Engineer: The target is a transcription regulator from the Terrabacteria group, possibly just one domain of it. Its site is mostly helical, with aromatic and aliphatic side chains bordered by charged residues and loops.

Target sequence: MRSDAKENQREILDCAKQLFNNQGVAEVSMNQIAKTLGIGAGTLYRHYTNKSELCMALVYDDLATFIGESQHYLERTADSPQIQFRTTLSRYLEFREVNRELLINVDAGTESTSGSYFYASDLYQAVCAVFAQILHAATPKLTTQTCQFRADMLLAMLKSDAYAYQRQIRQVEQSQLVDEITELFLEQ

Starting minibinder, 63 residues: SEELKRRMMAVGRHKDSDAIWSFLGSLDIDELIDVLDLAKKNRDTEPGRIVFKEIASFLSSLF

This is the structural model for those sequences.
């Protein structure tokens, strides 16, 4: 009974994610999602009252998926640390772009007064740990603390206005930025 | 859980972003997902609505 409800929720999230990726978040309506799934609009609205609730659920789902898939990949891969970094960074940048677009559609609260609670959170630390693990694999002599610091700086750089400037104004392709960032963090 | 709901509603009633962010920062990822779901279920209340909006801001700190 609960597993059936979770399966419906999963189907809605997967369908919405596919439509948003293909058409853009702004272009996809709740009715289009219901129609694509072959469910009634009322059934969809019982799970998510509006698009904002659906977008928020997708952000959480995407975050959990990124962390889980990255951990699974790192546990089973025979790839070099350079390939691990490039693969994970590419996935992270795609994850960022999708979730940034989703969050435009979410009515968020006011500006935070303290970022320290966020950076201390298990949420932030789980993302950081994915990259810190790869950095340590690439340079095993580094301390755990140094790898964590470098992962912190990587994540800060990726969310910065300076990174956005490369993409938007200098029009540097994401794949080229992955190459440049990989050289910056893994060279030596 | 009922304890997570009680804690969520308590911090939401105070309308204090630092208290809400301290609460959110104390949660593991599974608890965060649960709190999002609890805030959604309680969206008709002012505390639930406030927490939901603060979760969005909290997540935006990653991006």
């Amino acid at each position: 009974m609960r597993s059936d409800a979770k399966e419906n929720q999963r189907e809605i999230l997967d369908c919405a994610k596919q439509l948003f990726n293909n058409q853009g978040v702004a272009e996809v309506s709740m009715n289009q999602i219901a129609k694509t799934l072959g469910i009634g609009a009322g059934t969809l609205y019982r799970h998510y009252t509006n698009k904002s609730e659906l977008c928020m659920a997708l952000v959480y789902d995407d975050l959990a998926t990124f962390i889980g898939e990255s951990q699974h990949y790192l546990e089973r891969t025979a790839d070099s640390p350079q390939i691990q970094f490039r693969t994970t960074l590419s996935r992270y940048l795609e994850f960022r772009e999708v979730n940034r677009e989703l969050l435009i559609n979410v009515d968020a609260g006011t500006e935070s007064t303290s970022g320290s609670y966020f950076y201390a959170s298990d949420l932030y630390q789980a993302v950081c740990a994915v990259f810190a693990q790869i950095l340590h694999a690439a340079t095993p002599k580094l301390t755990t603390q140094t790898c964590q610091f470098r992962a912190d700086m990587l994540l800060a750089m990726l969310k910065s206005d300076a990174y956005a400037y490369q993409r938007q104004i200098r029009q540097v392709e994401q794949s080229q930025l992955v190459d440049e960032i990989t050289e910056l963090f893994l060279e030596q | 859980s009922e304890e997570l709901k009680r804690r969520m509603m308590a911090v939401g009633r105070h309308k204090d972003s630092d208290a809400i962010w301290s609460f959110l920062g104390s949660l593991d990822i599974d608890e965060l997902i649960d709190v999002l779901d609890l805030a959604k279920k309680n969206r008709d209340t002012e505390p639930g609505r406030i927490v939901f909006k603060e979760i969005a801001s909290f997540l935006s700190s990653l991006f």

Analyst: All the structures and binding effects we discuss are computed, so however reasonable they seem, none is a measurement. Each mutant is compared with the parent sequence, the best design up to that point.

Engineer: Imagine a binder that differs from the start only by Phe63His. How does its affinity compare?

Analyst: Its predicted affinity is far lower. Phe63, at the binder's tail, rests against the target's Phe95, Arg96, Asn99 and Leu103. With histidine, no reliable bound arrangement emerges. A smaller, more polar ring probably suits this partly oily pocket poorly.

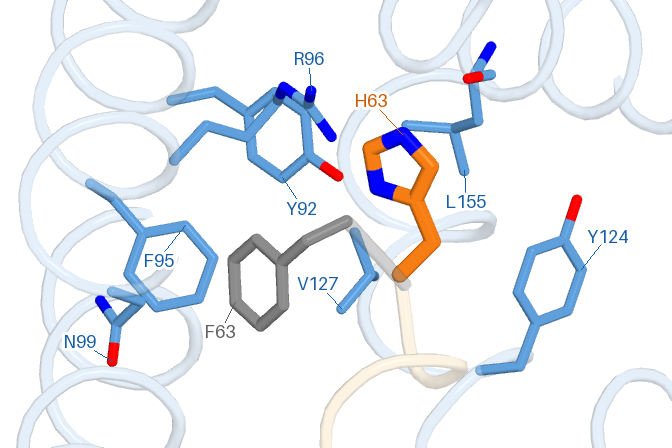
Phe63His is overlaid on the parent's pose, with the old side chain gray, the new one orange, and target residues including Phe95, Arg96 and Asn99 blue. These views use one predicted model apiece and draw its polar contacts as dashes; the description keeps to bonds found in a majority of the models.

Engineer: True or false: with Asp18Glu and Phe58Val, the binder no longer binds as well as the parent sequence.

Analyst: True; it is predicted to bind much less well. Asp18 in binder helix 2 meets target Tyr117, while Phe58 in helix 4 meets target Phe118 and Ser121. The mutant cannot be placed with confidence. Lost aromatic packing is plausible, but neither substitution is isolated.

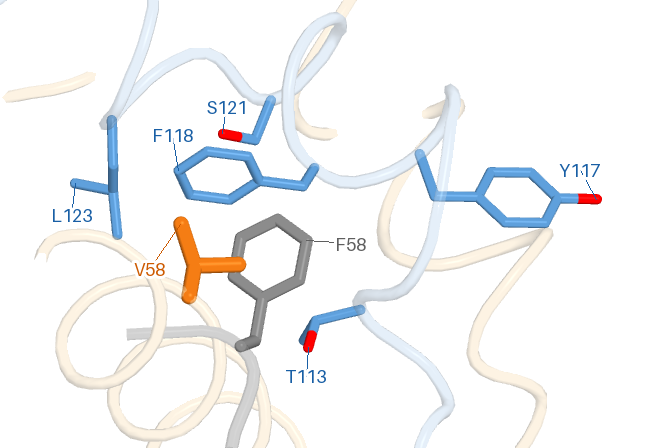
Phe58Val is shown with target Tyr117, Phe118 and Ser121.

Engineer: What's the likely effect of Ser22Lys?

Analyst: A predicted gain in binding, so this becomes the parent sequence. Both residues touch target Tyr117 from helix 2, though lysine's longer chain may cover the ring better. Elsewhere, binder Ile29 gains a backbone hydrogen bond to target Tyr60 and binder Arg43 reaches target Thr49, while binder Ile55 leaves Tyr60.

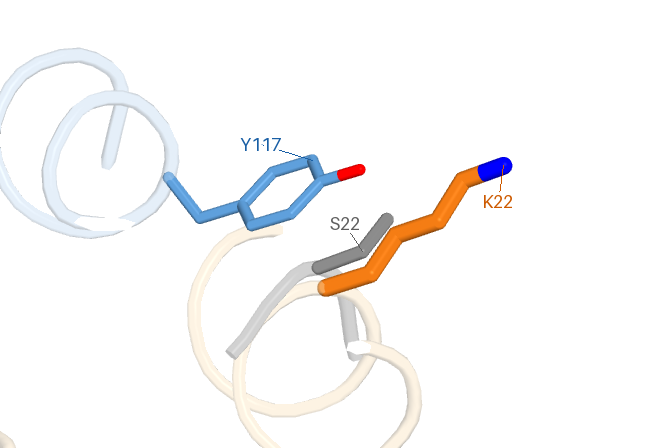
Ser22Lys is shown beside target Tyr117.

Engineer: Tell me whether the Ile29Glu mutant gains or loses affinity.

Analyst: It loses predicted affinity, so isoleucine stays. In helix 3, Ile29 lies against target Asp122 and Leu123 and makes that bond to Tyr60. Glutamate only grazes Tyr60 and Asp122. It presumably gives up hydrophobic contact while bringing two negative charges together.

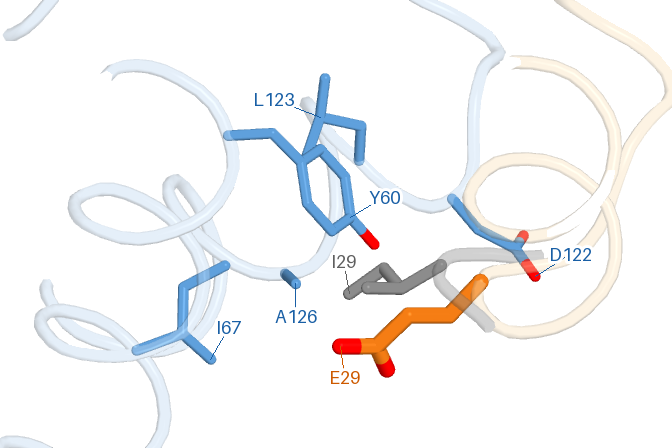
Ile29Glu is shown with target Tyr60, Asp122 and Leu123.

Engineer: Could Glu54Leu weaken the interaction?

Analyst: Yes, it is predicted to weaken it greatly. Glu54 in helix 4 hydrogen-bonds to the backbone of target Thr110, which leucine's side chain cannot do, and leucine finds no lasting contact. Binder Ile29 also loses its bond to target Tyr60. New hydrogen bonds from binder Ser17 and Asp18 apparently fail to compensate.

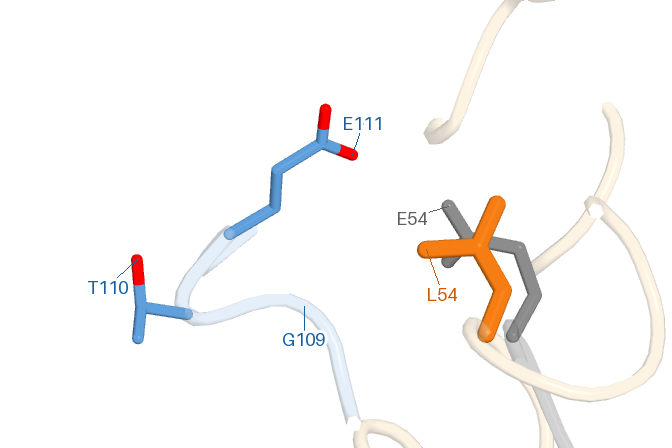
Glu54Leu is shown with target Gly109, Thr110 and Glu111.

Engineer: Is Ile33Ala with Leu59Val likely to harm binding?

Analyst: No, the predicted benefit is large, and both enter the parent sequence. Position 33 in helix 3 touches target Tyr60 before and after. In helix 4, Val59 keeps leucine's contact with target Met56 and adds Tyr60, which binder Ile29 now also packs against. Smaller side chains may let the helices settle around that tyrosine, though neither substitution can take the credit alone.

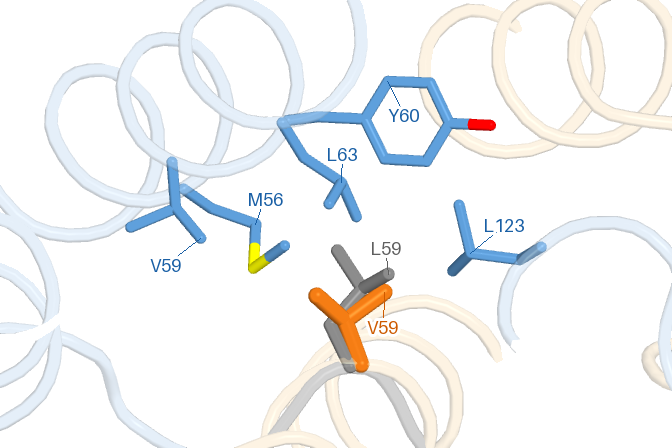
Leu59Val is shown with target Met56, Val59 and Tyr60.

Engineer: Imagine this parent sequence with only Asp18Asn and Lys40Ala added. How does affinity compare?

Analyst: It is roughly unchanged in the predictions, and neither is kept. In helix 2, Asn18 loses aspartate's hydrogen bond to target Tyr117 and scarcely reaches it. In helix 3, Ala40 keeps lysine's contact with target Glu53 but loses Tyr48. Those contacts may be dispensable, or offset by binder Phe63 newly touching target Val59.

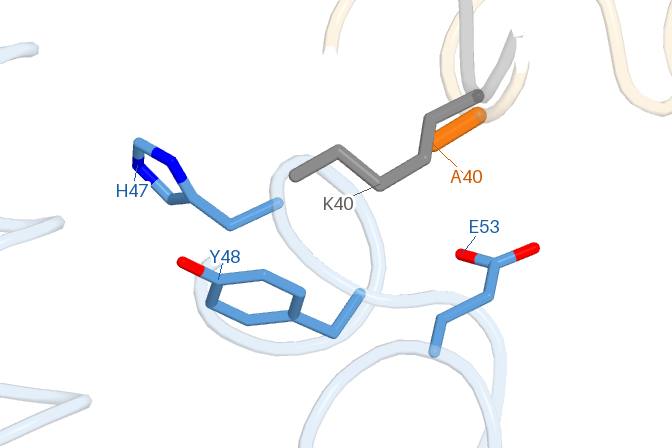
Lys40Ala is shown with target His47, Tyr48 and Glu53.

Engineer: True or false: with Phe52Ile and Ser57Glu, binding falls below that of the parent sequence.

Analyst: True, and the predicted drop is large. Both sit in helix 4. Phe52 lies against target Glu53 and Met56, whereas isoleucine holds no stable contact. Ser57 hydrogen-bonds to the backbone of target Gly109, whereas glutamate just leans on Ala108. Either loss could be responsible.

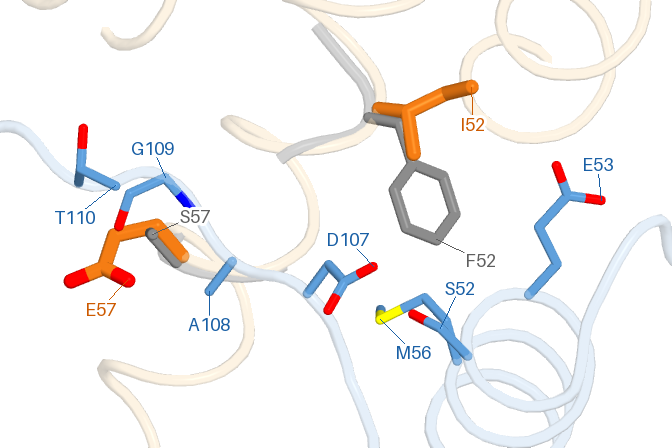
Phe52Ile and Ser57Glu are shown with target Glu53, Met56, Ala108 and Gly109.

Engineer: What's the likely effect of Ala33Arg?

Analyst: No real change in predicted binding, so alanine stays. Both residues touch target Tyr60 from helix 3. Arginine may point its charge toward solvent, and its tolerance suggests that position 33 need not be small.

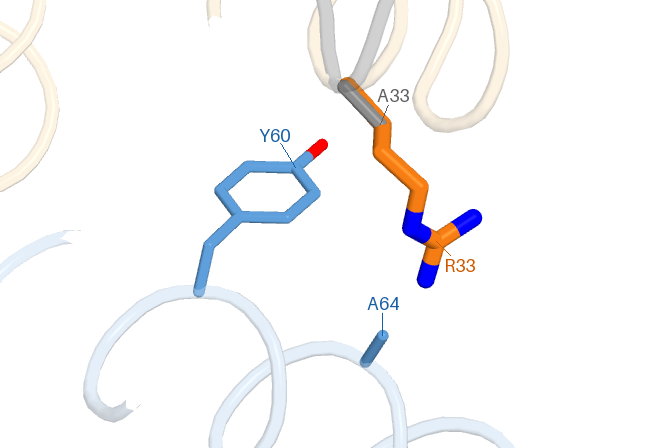
Ala33Arg is shown with target Tyr60 and Ala64.

Engineer: Tell me whether the mutant with Asp18Glu and Phe58Tyr gains or loses affinity.

Analyst: It loses a great deal of predicted affinity. Glu18 preserves aspartate's contacts with target Tyr117. Tyr58 keeps target Phe118 and Ser121, hydrogen-bonds to the latter, and trades Tyr117 for Leu123. Those contacts hardly explain the drop, although binder Val59 and Leu62 lose target Tyr60 and Leu63, respectively, so the hydroxyl may displace helix 4. Asp18Glu accompanies both substitutions of Phe58, so it could also be to blame.

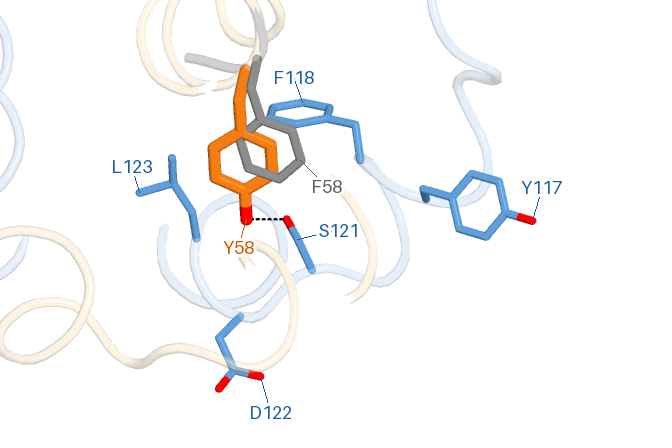
Phe58Tyr is shown with target Tyr117, Phe118, Ser121 and Leu123.

Engineer: Could Phe52Leu with Ala56Gln weaken the interaction?

Analyst: Yes, weaker binding is predicted. Leu52 loses target Met56 and only brushes Glu53. One turn along helix 4, Gln56 exchanges alanine's contact with target Ala108 for Met56, Val106 and a hydrogen bond to the Asp107 backbone. Glutamine may partly fill in for the missing ring, but the two effects cannot be separated.

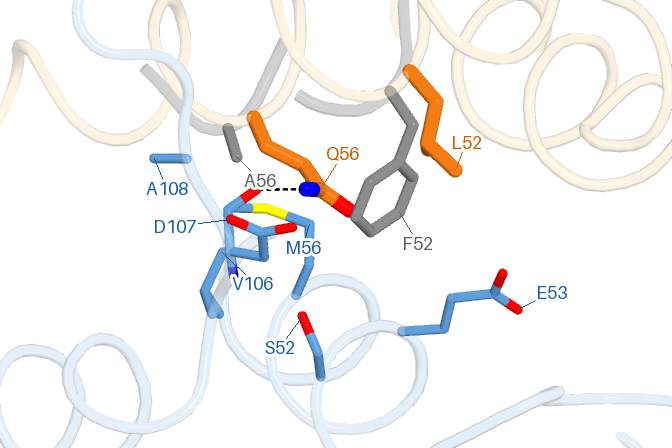
Phe52Leu and Ala56Gln are shown with target Glu53, Met56, Val106 and Asp107.

Engineer: Is Lys22Arg likely to be harmful to binding?

Analyst: No, it is predicted to be neutral, and lysine stays. Both long, positive side chains lie against target Tyr117 from helix 2, consistent with either covering the ring about equally well.

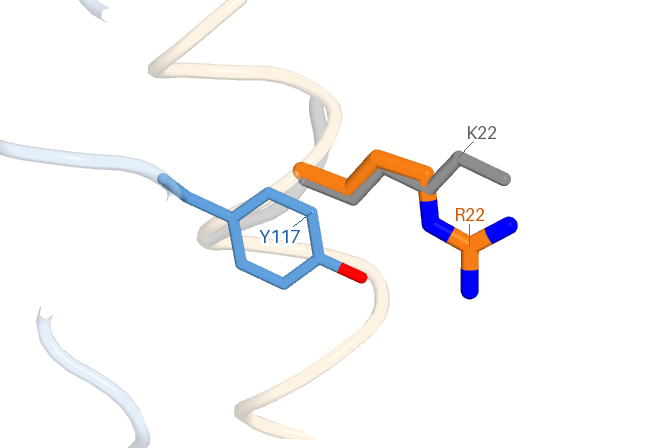
Lys22Arg is shown beside target Tyr117.

Engineer: Imagine a version differing from the parent sequence only by Lys40Ile. How does its affinity compare?

Analyst: Its predicted affinity is higher, making it the new parent sequence. Like lysine, isoleucine touches target Tyr48 and Glu53 from helix 3, but its stiffer, nonpolar shape may fit more snugly. Binder Trp21, Ile29 and Arg43 also gain contacts, while binder Asp18 leaves target Tyr117. As the mutant containing Ala40 also suggests, a positive charge seems unnecessary here.

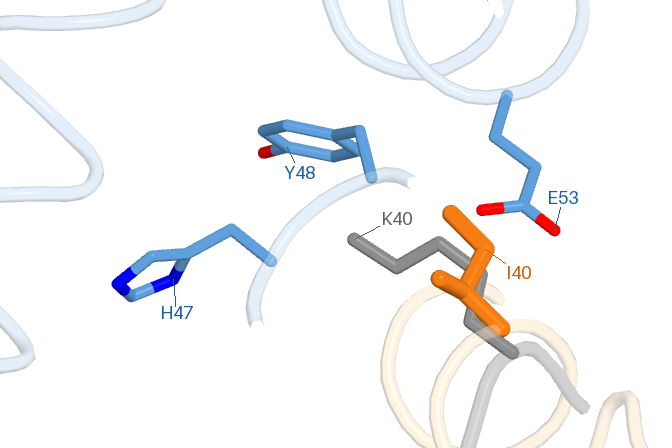
Lys40Ile is shown with target His47, Tyr48 and Glu53.

Engineer: True or false: with Leu32Ile, the binder no longer binds as well.

Analyst: False; it is expected to bind about as well, and leucine stays. Both isomers meet target Tyr60 from helix 3, so the position of the branch seems to matter little.

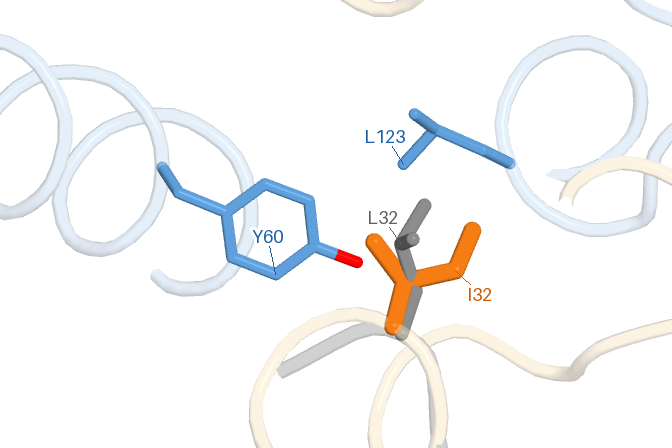
Leu32Ile is shown with target Tyr60 and Leu123.

Engineer: What's the likely effect of Asp37Gln?

Analyst: Essentially no change in computed binding, so it is not carried forward. Asp37 in helix 3 hardly reaches target Gln9, while the longer glutamine hydrogen-bonds to it. That bond may merely replace similar bonds to water.

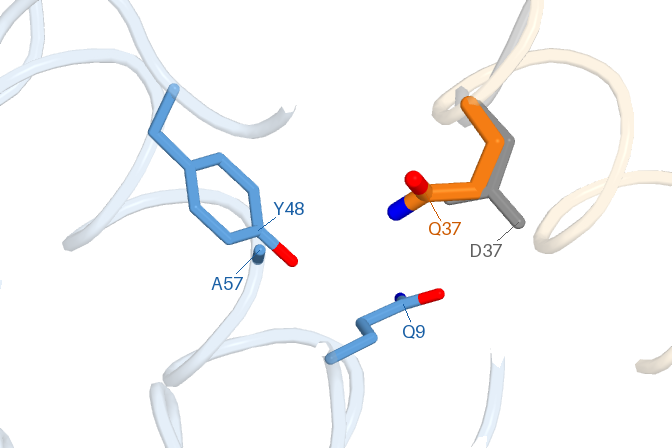
Asp37Gln is shown with target Gln9, Tyr48 and Ala57.

Engineer: Tell me whether the mutant with Leu36Tyr and Phe52Asn gains or loses affinity.

Analyst: Its predicted affinity falls sharply. In helix 3, Tyr36 retains leucine's contacts with target Met56 and Tyr60, adding Ala57 and a hydrogen bond to the Glu53 backbone. But where binder Phe52 covers target Glu53, Met56 and Val106, the small, polar asparagine only skims Glu53. Binder Ile29 also loses target Tyr60. The missing ring is a plausible cause, though crowding by Tyr36 could contribute.

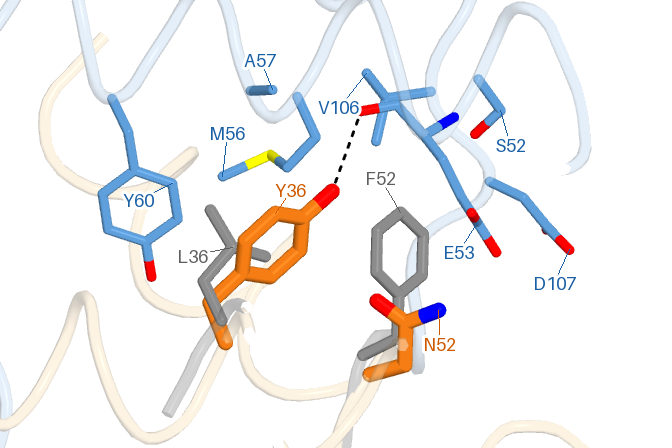
Leu36Tyr and Phe52Asn are shown with target Glu53, Met56, Tyr60 and Val106.

Engineer: Which design comes out best overall?

Analyst: The one carrying Ser22Lys, Ile33Ala, Lys40Ile and Leu59Val. It has a confidently modelled interface and is predicted to bind far better than the start.

Its sequence: SEELKRRMMAVGRHKDSDAIWKFLGSLDIDELADVLDLAIKNRDTEPGRIVFKEIASFVSSLF

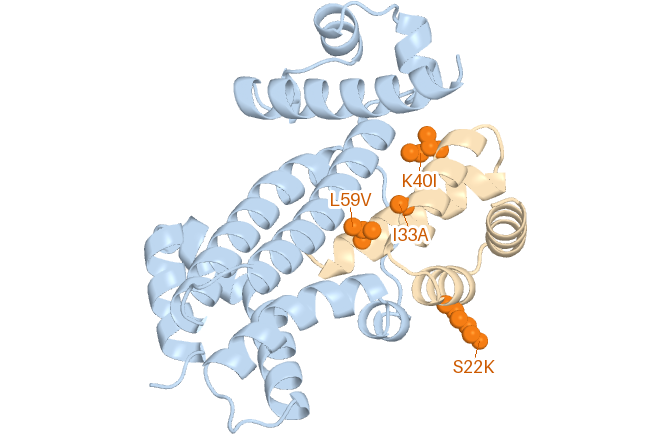
The final complex shows the target in pale blue and the binder in pale orange, with side chains that differ from the start as orange spheres.

Engineer: What does this target want from a binder?

Analyst: The predictions favor a hydrophobic core of contacts: binder Phe63 against target Phe95 and Leu103, and binder Ile29, Leu32, Leu36 and Val59 around target Tyr60. They also favor keeping binder Phe52 and Phe58, though that evidence comes only from paired substitutions. Around this core, they prefer a long, positive side chain at binder position 22, isoleucine at 40 and glutamate at 54. Ala33 and Val59 help as a pair, while positions 32, 33 and 37 accept the alternatives discussed.

They argue against making binder position 29 or 63 more polar, placing leucine at 54, or giving up existing packing for an extra hydrogen bond.